Mutational analysis of an antibody Fv against a Clostridium FlbD family protein

The target is a flagellar FlbD family protein from Clostridium. Its site spans strands and loops and mixes hydrophobic and charged side chains.

Target sequence: MIEATRLNGEKIYLNLIQIESMESIPETKIKMMNGDYFLVKDSVDSIIYQMKALANSVLTFKDKIR

Starting Fv: VH: EVQLVESGGGLVQPGGSLRLSCAASGFTISGKFIHWVRQAPGKGLEWVARIYPAYDYTNYADSVKGRFTISADTSKNTAYLQMNSLRAEDTAVYYCARDDPELKGFTMAYWGQGTLVTVSS VL: DIQMTQSPSSLSASVGDRVTITCRASQDISDKLAWYQQKPGKAPKLLIYSASSLQSGVPSRFSGSGSGTDFTLTISSLQPEDFATYYCQQSKSRARTFGQGTKVEIK

Co-folded model of the target and the binder:
Amino acid sequence: MIEATRLNGEKIYLNLIQIESMESIPETKIKMMNGDYFLVKDSVDSIIYQMKALANSVLTFKDKIR
Amino acid sequence: EVQLVESGGGLVQPGGSLRLSCAASGFTISGKFIHWVRQAPGKGLEWVARIYPAYDYTNYADSVKGRFTISADTSKNTAYLQMNSLRAEDTAVYYCARDDPELKGFTMAYWGQGTLVTVSS
Amino acid sequence: DIQMTQSPSSLSASVGDRVTITCRASQDISDKLAWYQQKPGKAPKLLIYSASSLQSGVPSRFSGSGSGTDFTLTISSLQPEDFATYYCQQSKSRARTFGQGTKVEIK
């Protein structure tokens, strides 16, 4: 799950595999594959950092269950 | 059809106040950035403020910060610019504009015709 | 604020000429640049967004290029209806800023 903060301060948690694209406006627009979008305060880079961390956790888990 | 119609312009003395309205039709303003952009006579364009009404999220140009307040009433589908402590340099045509979320960068694609504000003794 | 500087301030050209207008940002704005056309007594009209994307309904003789700090609007074959003032505008920062404008006059 990706954690982000909407422009009004609300937290949202998004499934990273459902994210289609992101852009800076300079706020971050997160476009979902279903056509919806969210405006968040988090930078694109901070969201990419979360994605990388989740991917690394998946790889590490796979190694431990061998 | 997307339309934006500004109103509320007029003649006001320095130090006075005025409220501009931007009535929207053909779309719901709650999910769009609404901007105010002004143009002094014979001069270029100057961005003033924007609001995202769903979150009451606002940003202002430094030249108007503390004097102007942008707001919206989603039940009337209308944005407002409350202008206080007006100065002669605030004399301009004031446009409202809407971004287009389908365009990369949320660029201002729709504009009203403008309303004239004259600040003069 | 990010300053936007257009060049030239005005120009005169003949119908059919290739016209080039430049815009320089005071800092890197990536591709966060739009071009607008404004005719006297009218609201601005969006031509180009994201530096090079042509807005729907805009003639293909208009094109935009550049990234970072240096941007160009080109009119490949100037038409009589292209007499107008052109503005660049950055959207990299929350506070948008416009260039000072370029007035295009037809000879």

Binder residues carry the prefix HC (heavy chain) or LC (light chain), and unprefixed residues belong to the target. Numbering is sequential along each chain. All structures and outcomes here come from computation, and none is measured.

In the starting model, HC Phe33, HC Tyr52 and HC Phe106 rest against Leu39, while HC Tyr55 and HC Tyr57 cover Leu7. HC Arg50 and LC Arg94 form salt bridges with Glu27, and the backbone of HC Pro101 hydrogen-bonds to Lys29. This design is the first running best.

1. In the HC G31I/Y55F/Y57L/K104L variant, the binder's predicted hold on the target is far weaker. Originally, the HC Gly31 backbone hydrogen-bonds to Tyr37, HC Tyr55 to Arg6 and HC Tyr57 to Glu27, while HC Lys104 grazes Glu23. The variant cannot be placed reliably. Losing both tyrosine hydroxyls may contribute, but no mutation can be singled out.

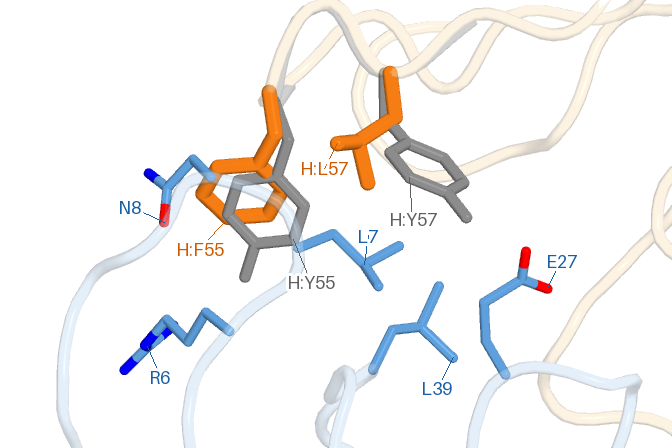
HC Y55F/Y57L, laid onto the earlier pose near Arg6, Leu7 and Glu27, with old side chains gray, new ones orange and target residues blue. In every panel, a dashed line is a polar contact in that particular model; the text follows the consensus of the predictions, so the two can differ.

2. Against the running best, HC G105A with LC R96K likely ties on predicted binding. HC Ala105 loses the glycine's backbone hydrogen bond to Glu23, and LC Lys96 loses the arginine's bond to the Ile25 backbone. New contacts may compensate: the HC Glu102 backbone bonds to Lys29, and HC Phe106 meets Glu23.

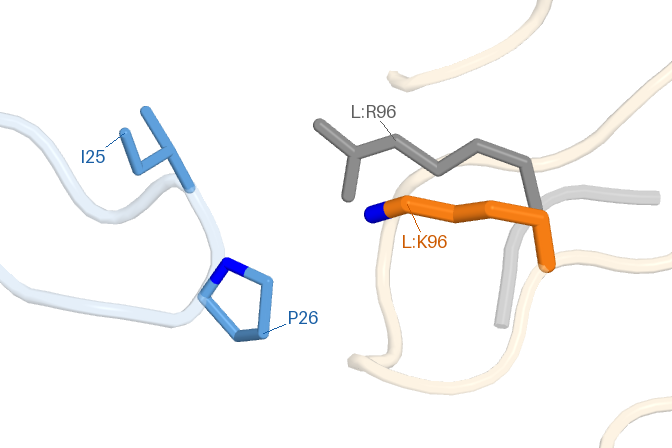
LC R96K beside Ile25 and Pro26.

3. For the variant combining HC R50T/Y55R with LC S91I/R96K, modelled binding is far worse. The mutations remove the arginine that pairs with Glu27, put a positive charge near Arg6 and alter two residues beside Ile25. Poorer charge matching is plausible, although no dependable pose confirms it.

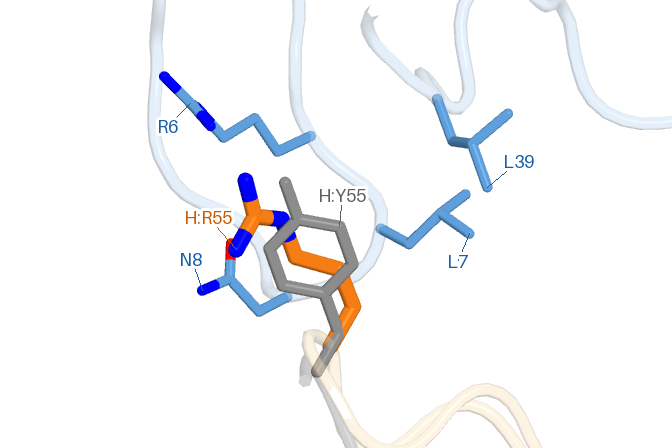
HC Y55R, laid onto the earlier pose near Arg6, Leu7 and Asn8.

4. Bearing HC Y57F, the binder is predicted to bind with about unchanged strength. This CDR-H2 ring still lies against Leu7 and Glu27 but loses its hydrogen bond to the latter. HC Phe33 gains packing with Ile25, and LC Lys32 with Ser24. The hydroxyl therefore appears dispensable.

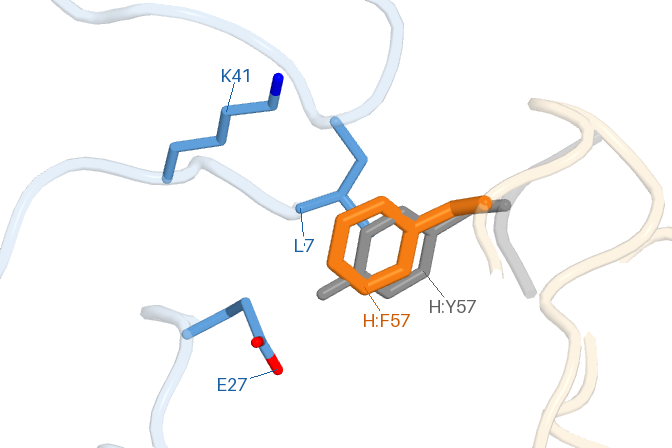
HC Y57F with Leu7, Glu27 and Lys41.

5. HC Y55L/Y57L is expected to render the binder far less potent at binding than the running best. The two tyrosines cover Arg6, Leu7, Asn8 and Glu27, and their replacement leaves no trustworthy pose. Branched leucines may fit this surface poorly, although the two positions are not separated here.

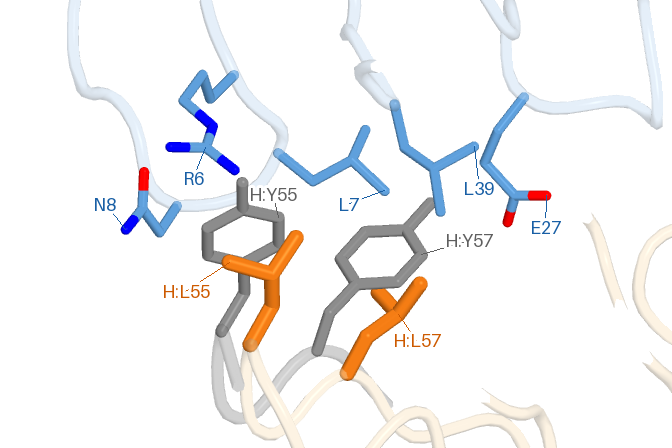
HC Y55L/Y57L near Arg6, Leu7, Asn8 and Glu27.

6. In the HC K104R variant, the computed hold on the target is essentially unchanged. Lysine and arginine both only brush Glu23 from this CDR-H3 position, consistent with a charge-preserving exchange at the interface's edge. The starting design remains the running best.

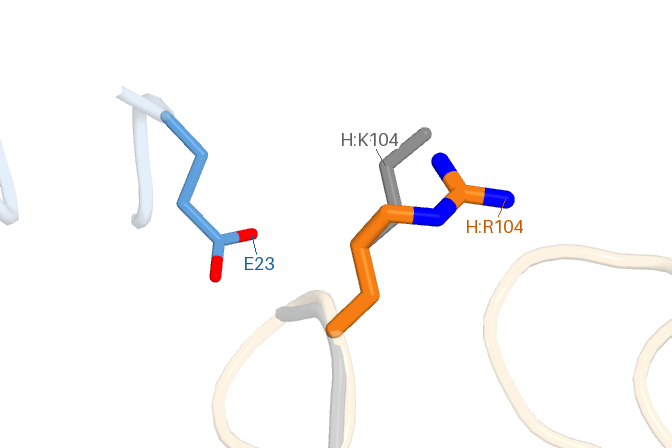
HC K104R beside Glu23.

7. Against the running best, HC A54V/F106Y likely wins on predicted binding. In CDR-H3, HC Phe106 contacts Ile25, Lys29, Tyr37 and Leu39. The tyrosine keeps the first two and adds both packing and a hydrogen bond with Glu23, while LC Lys32 loses its bond to the Ser24 backbone. HC residue 54 makes no stable contact in either form. A hydroxyl donating to the carboxylate is thus the likelier explanation, though it is not tested alone. Both mutations are carried forward.

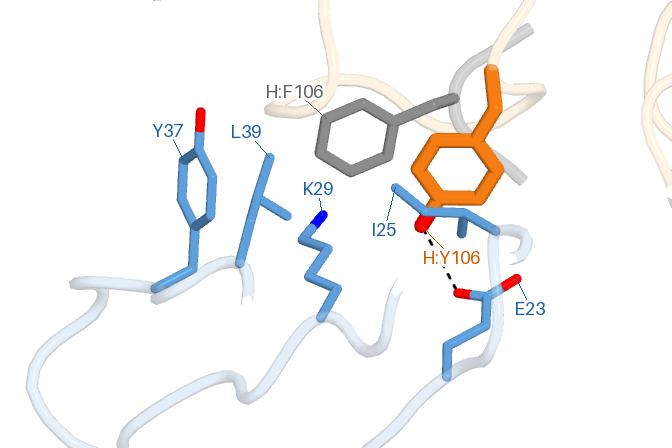
HC F106Y among Glu23, Ile25, Lys29, Tyr37 and Leu39.

8. For the variant combining HC G31L/F33L/Y57F with LC S91D, predicted binding is far worse. Beforehand, HC Gly31 lightly touches Tyr37, HC Phe33 skims Leu7, Glu27 and Leu39, and LC Ser91 borders Ile25 and Pro26. No reliable pose emerges afterwards. Since HC Y57F alone is tolerated in variant 4, suspicion falls on the other mutations or their combination.

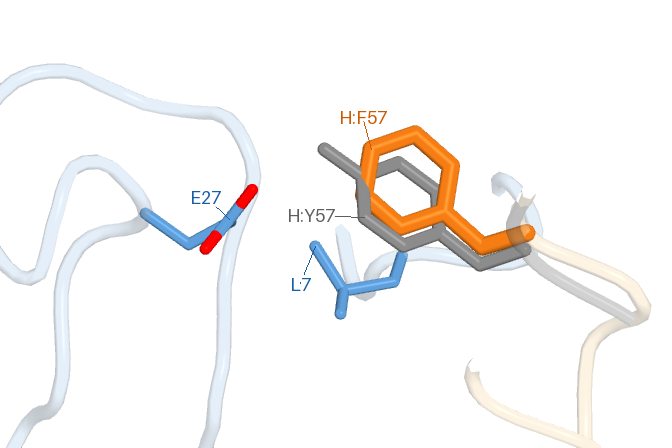
HC Y57F, laid onto the earlier pose beside Leu7 and Glu27.

9. Bearing HC Y55M, the binder is predicted to bind more strongly. The tyrosine hydrogen-bonds to Arg6 and lies against Leu7 and Asn8. Methionine gives up the bond but packs against all three, and HC Tyr52 gains contact with Leu7. A flexible, unbranched, nonpolar chain may follow this surface more closely. The mutation joins the running best.

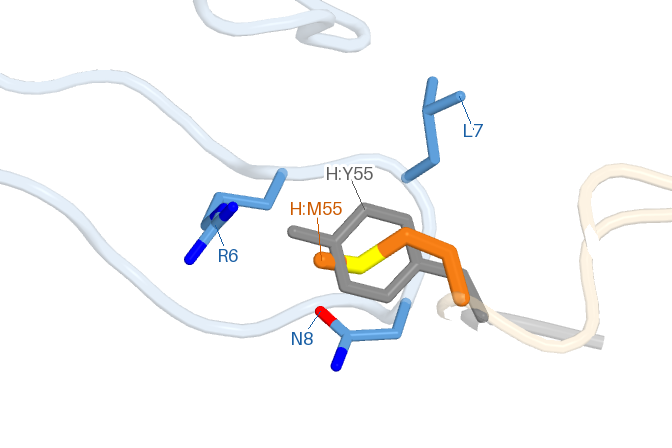
HC Y55M with Arg6, Leu7 and Asn8.

10. HC E102K/L103Y is expected to leave the binder less potent at binding than the running best. HC Lys102 retains the glutamate's backbone bond to Lys29 and its packing with Tyr37, while HC Tyr103 just reaches Lys29. The HC Gly105 backbone gains a bond to Glu23, but HC Tyr106 loses its bonds to Glu23 and Lys29, suggesting an indirect cost within CDR-H3.

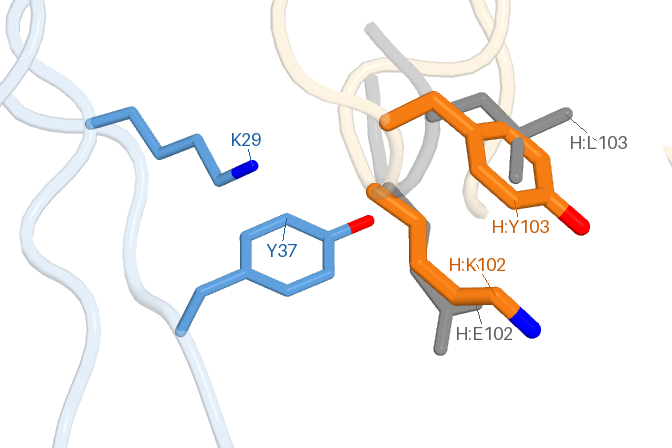
HC E102K/L103Y near Lys29 and Tyr37.

11. In the HC E102K variant, the modelled hold on the target is weaker. The lysine loses the glutamate's contacts with Lys29 and Tyr37, and HC Pro101 no longer rests on Tyr37 and Leu39. Glu23 again bonds to HC Gly105 instead of HC Tyr106. On its own, the charge reversal appears to unsettle the loop.

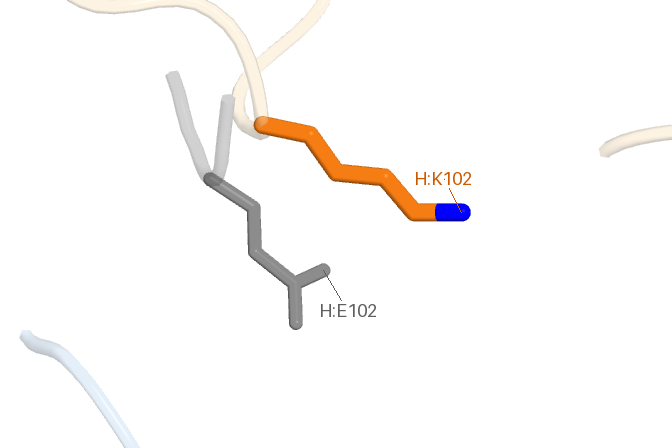
HC E102K, with the old binder laid onto the new pose and no target residue close enough to draw.

12. Against the running best, HC D56S/E102K likely loses on predicted binding. HC residue 56 has no persistent contact before or after, and the other contact changes repeat those of variant 11. Removing this CDR-H2 charge does not appear to offset HC E102K.

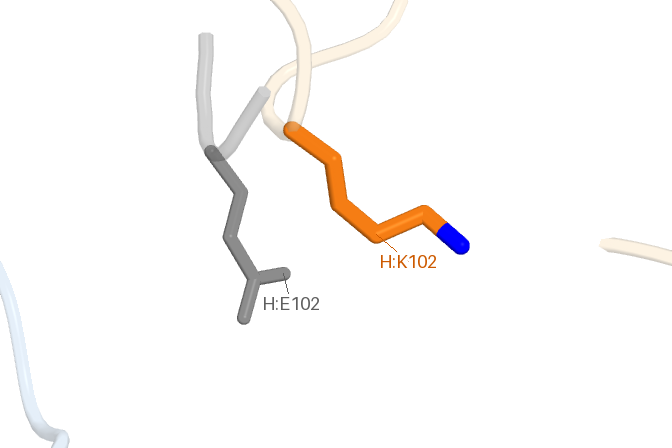
HC E102K, with the previous binder overlaid on the new pose and no target residue within drawing range.

13. For the variant combining HC E102K/L103Y/G105I with LC A95L, computed binding is better. HC Lys102 keeps the contacts with Lys29 and Tyr37, the other three positions make no steady contact before or after, and LC Lys32 loses a salt bridge to Glu23. These contacts do not explain the gain. Comparison with variant 10 points to HC G105I, LC A95L or both, perhaps through a loop shape that preserves the HC Tyr106 hydrogen bonds. All four mutations are carried forward.

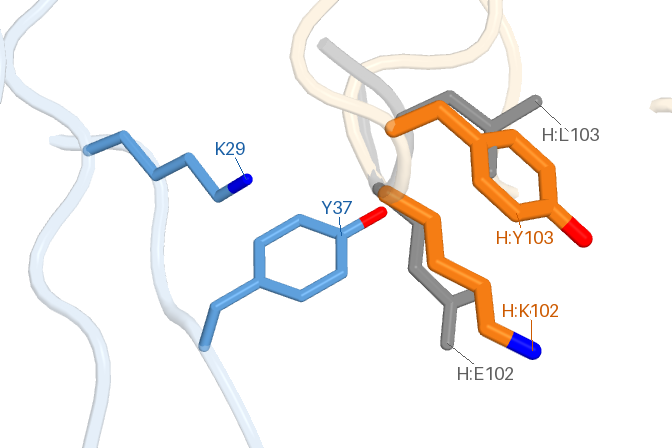
HC E102K/L103Y beside Lys29 and Tyr37.

14. Bearing LC S93V, the binder is predicted to bind with much the same strength. Serine and valine both graze Pro26 from CDR-L3, and neighbouring LC Arg94 loses its packing there at little apparent cost. The mutation is not retained.

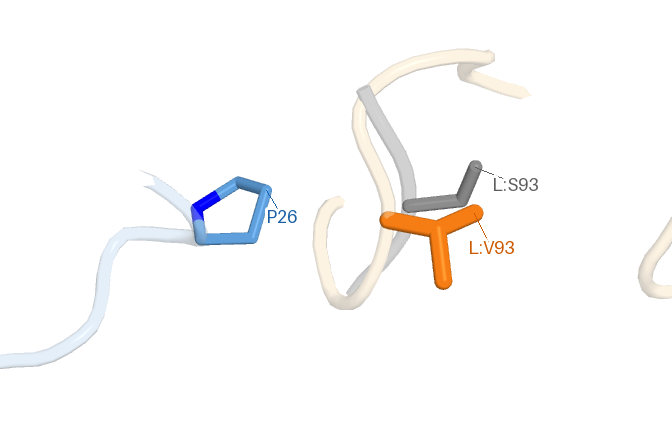
LC S93V beside Pro26.

15. HC M55S/P101M/K102Y with LC R94G is expected to render the binder far less potent at binding than the running best. HC Ser55 no longer reaches Arg6, HC Tyr102 disengages from Lys29 and Tyr37, and LC Gly94 scarcely meets Pro26. HC Met101 keeps the proline's contacts. HC Lys104 trades its Glu23 salt bridge for a backbone hydrogen bond. Together, these losses probably outweigh new contacts from HC Gly31 to Tyr37 and HC Tyr103 to Glu23.

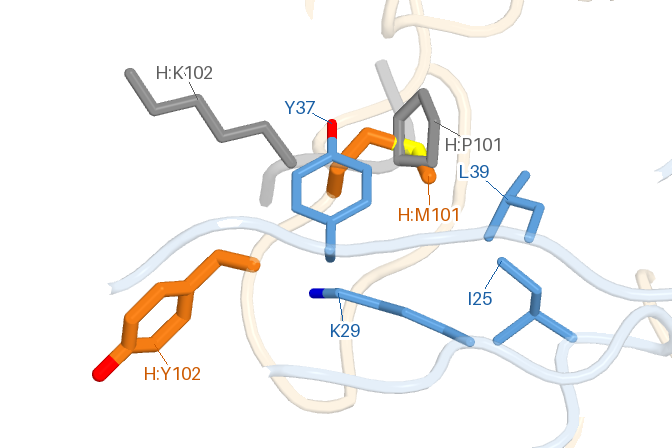
HC P101M/K102Y near Ile25, Lys29, Tyr37 and Leu39.

The overall best is variant 13, carrying HC A54V/Y55M/E102K/L103Y/G105I/F106Y and LC A95L. It has a confidently modelled interface and is predicted to bind far better than the starting design.

Final Fv: VH: EVQLVESGGGLVQPGGSLRLSCAASGFTISGKFIHWVRQAPGKGLEWVARIYPVMDYTNYADSVKGRFTISADTSKNTAYLQMNSLRAEDTAVYYCARDDPKYKIYTMAYWGQGTLVTVSS VL: DIQMTQSPSSLSASVGDRVTITCRASQDISDKLAWYQQKPGKAPKLLIYSASSLQSGVPSRFSGSGSGTDFTLTISSLQPEDFATYYCQQSKSRLRTFGQGTKVEIK

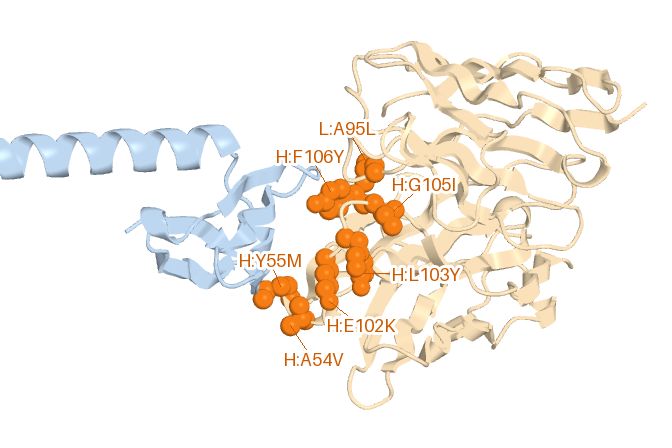
The whole final complex, with the target pale blue, the binder pale orange and side chains that differ from the start as orange spheres.

The predictions favor a binder that covers the target's hydrophobic residues while pairing with its two exposed glutamates at the site. Around Leu7, they favor flexible methionine at HC 55 and aromatic rings at HC 52 and HC 57, the latter with an optional hydroxyl. HC Phe33 and HC Pro101 cover Leu39, while HC residues 101 and 102 rest on Tyr37 and offer backbone hydrogen bonds to Lys29. Positive side chains at HC 50 and HC 104 meet Glu27 and Glu23, respectively, and tyrosine at HC 106 combines packing against Ile25 with bonds to Glu23 and Lys29. LC Lys32 and LC Arg94 add contacts at Ser24 and Pro26.

The predictions disfavor paired leucines at HC 55 and HC 57, and lysine at HC 102 without the accompanying loop mutations of variant 13. Combinations that replace several contacting residues also fare poorly, including those that enlarge HC Gly31, replace LC Ser91 or remove HC Arg50 or LC Arg94, although the individual costs of those changes remain unresolved.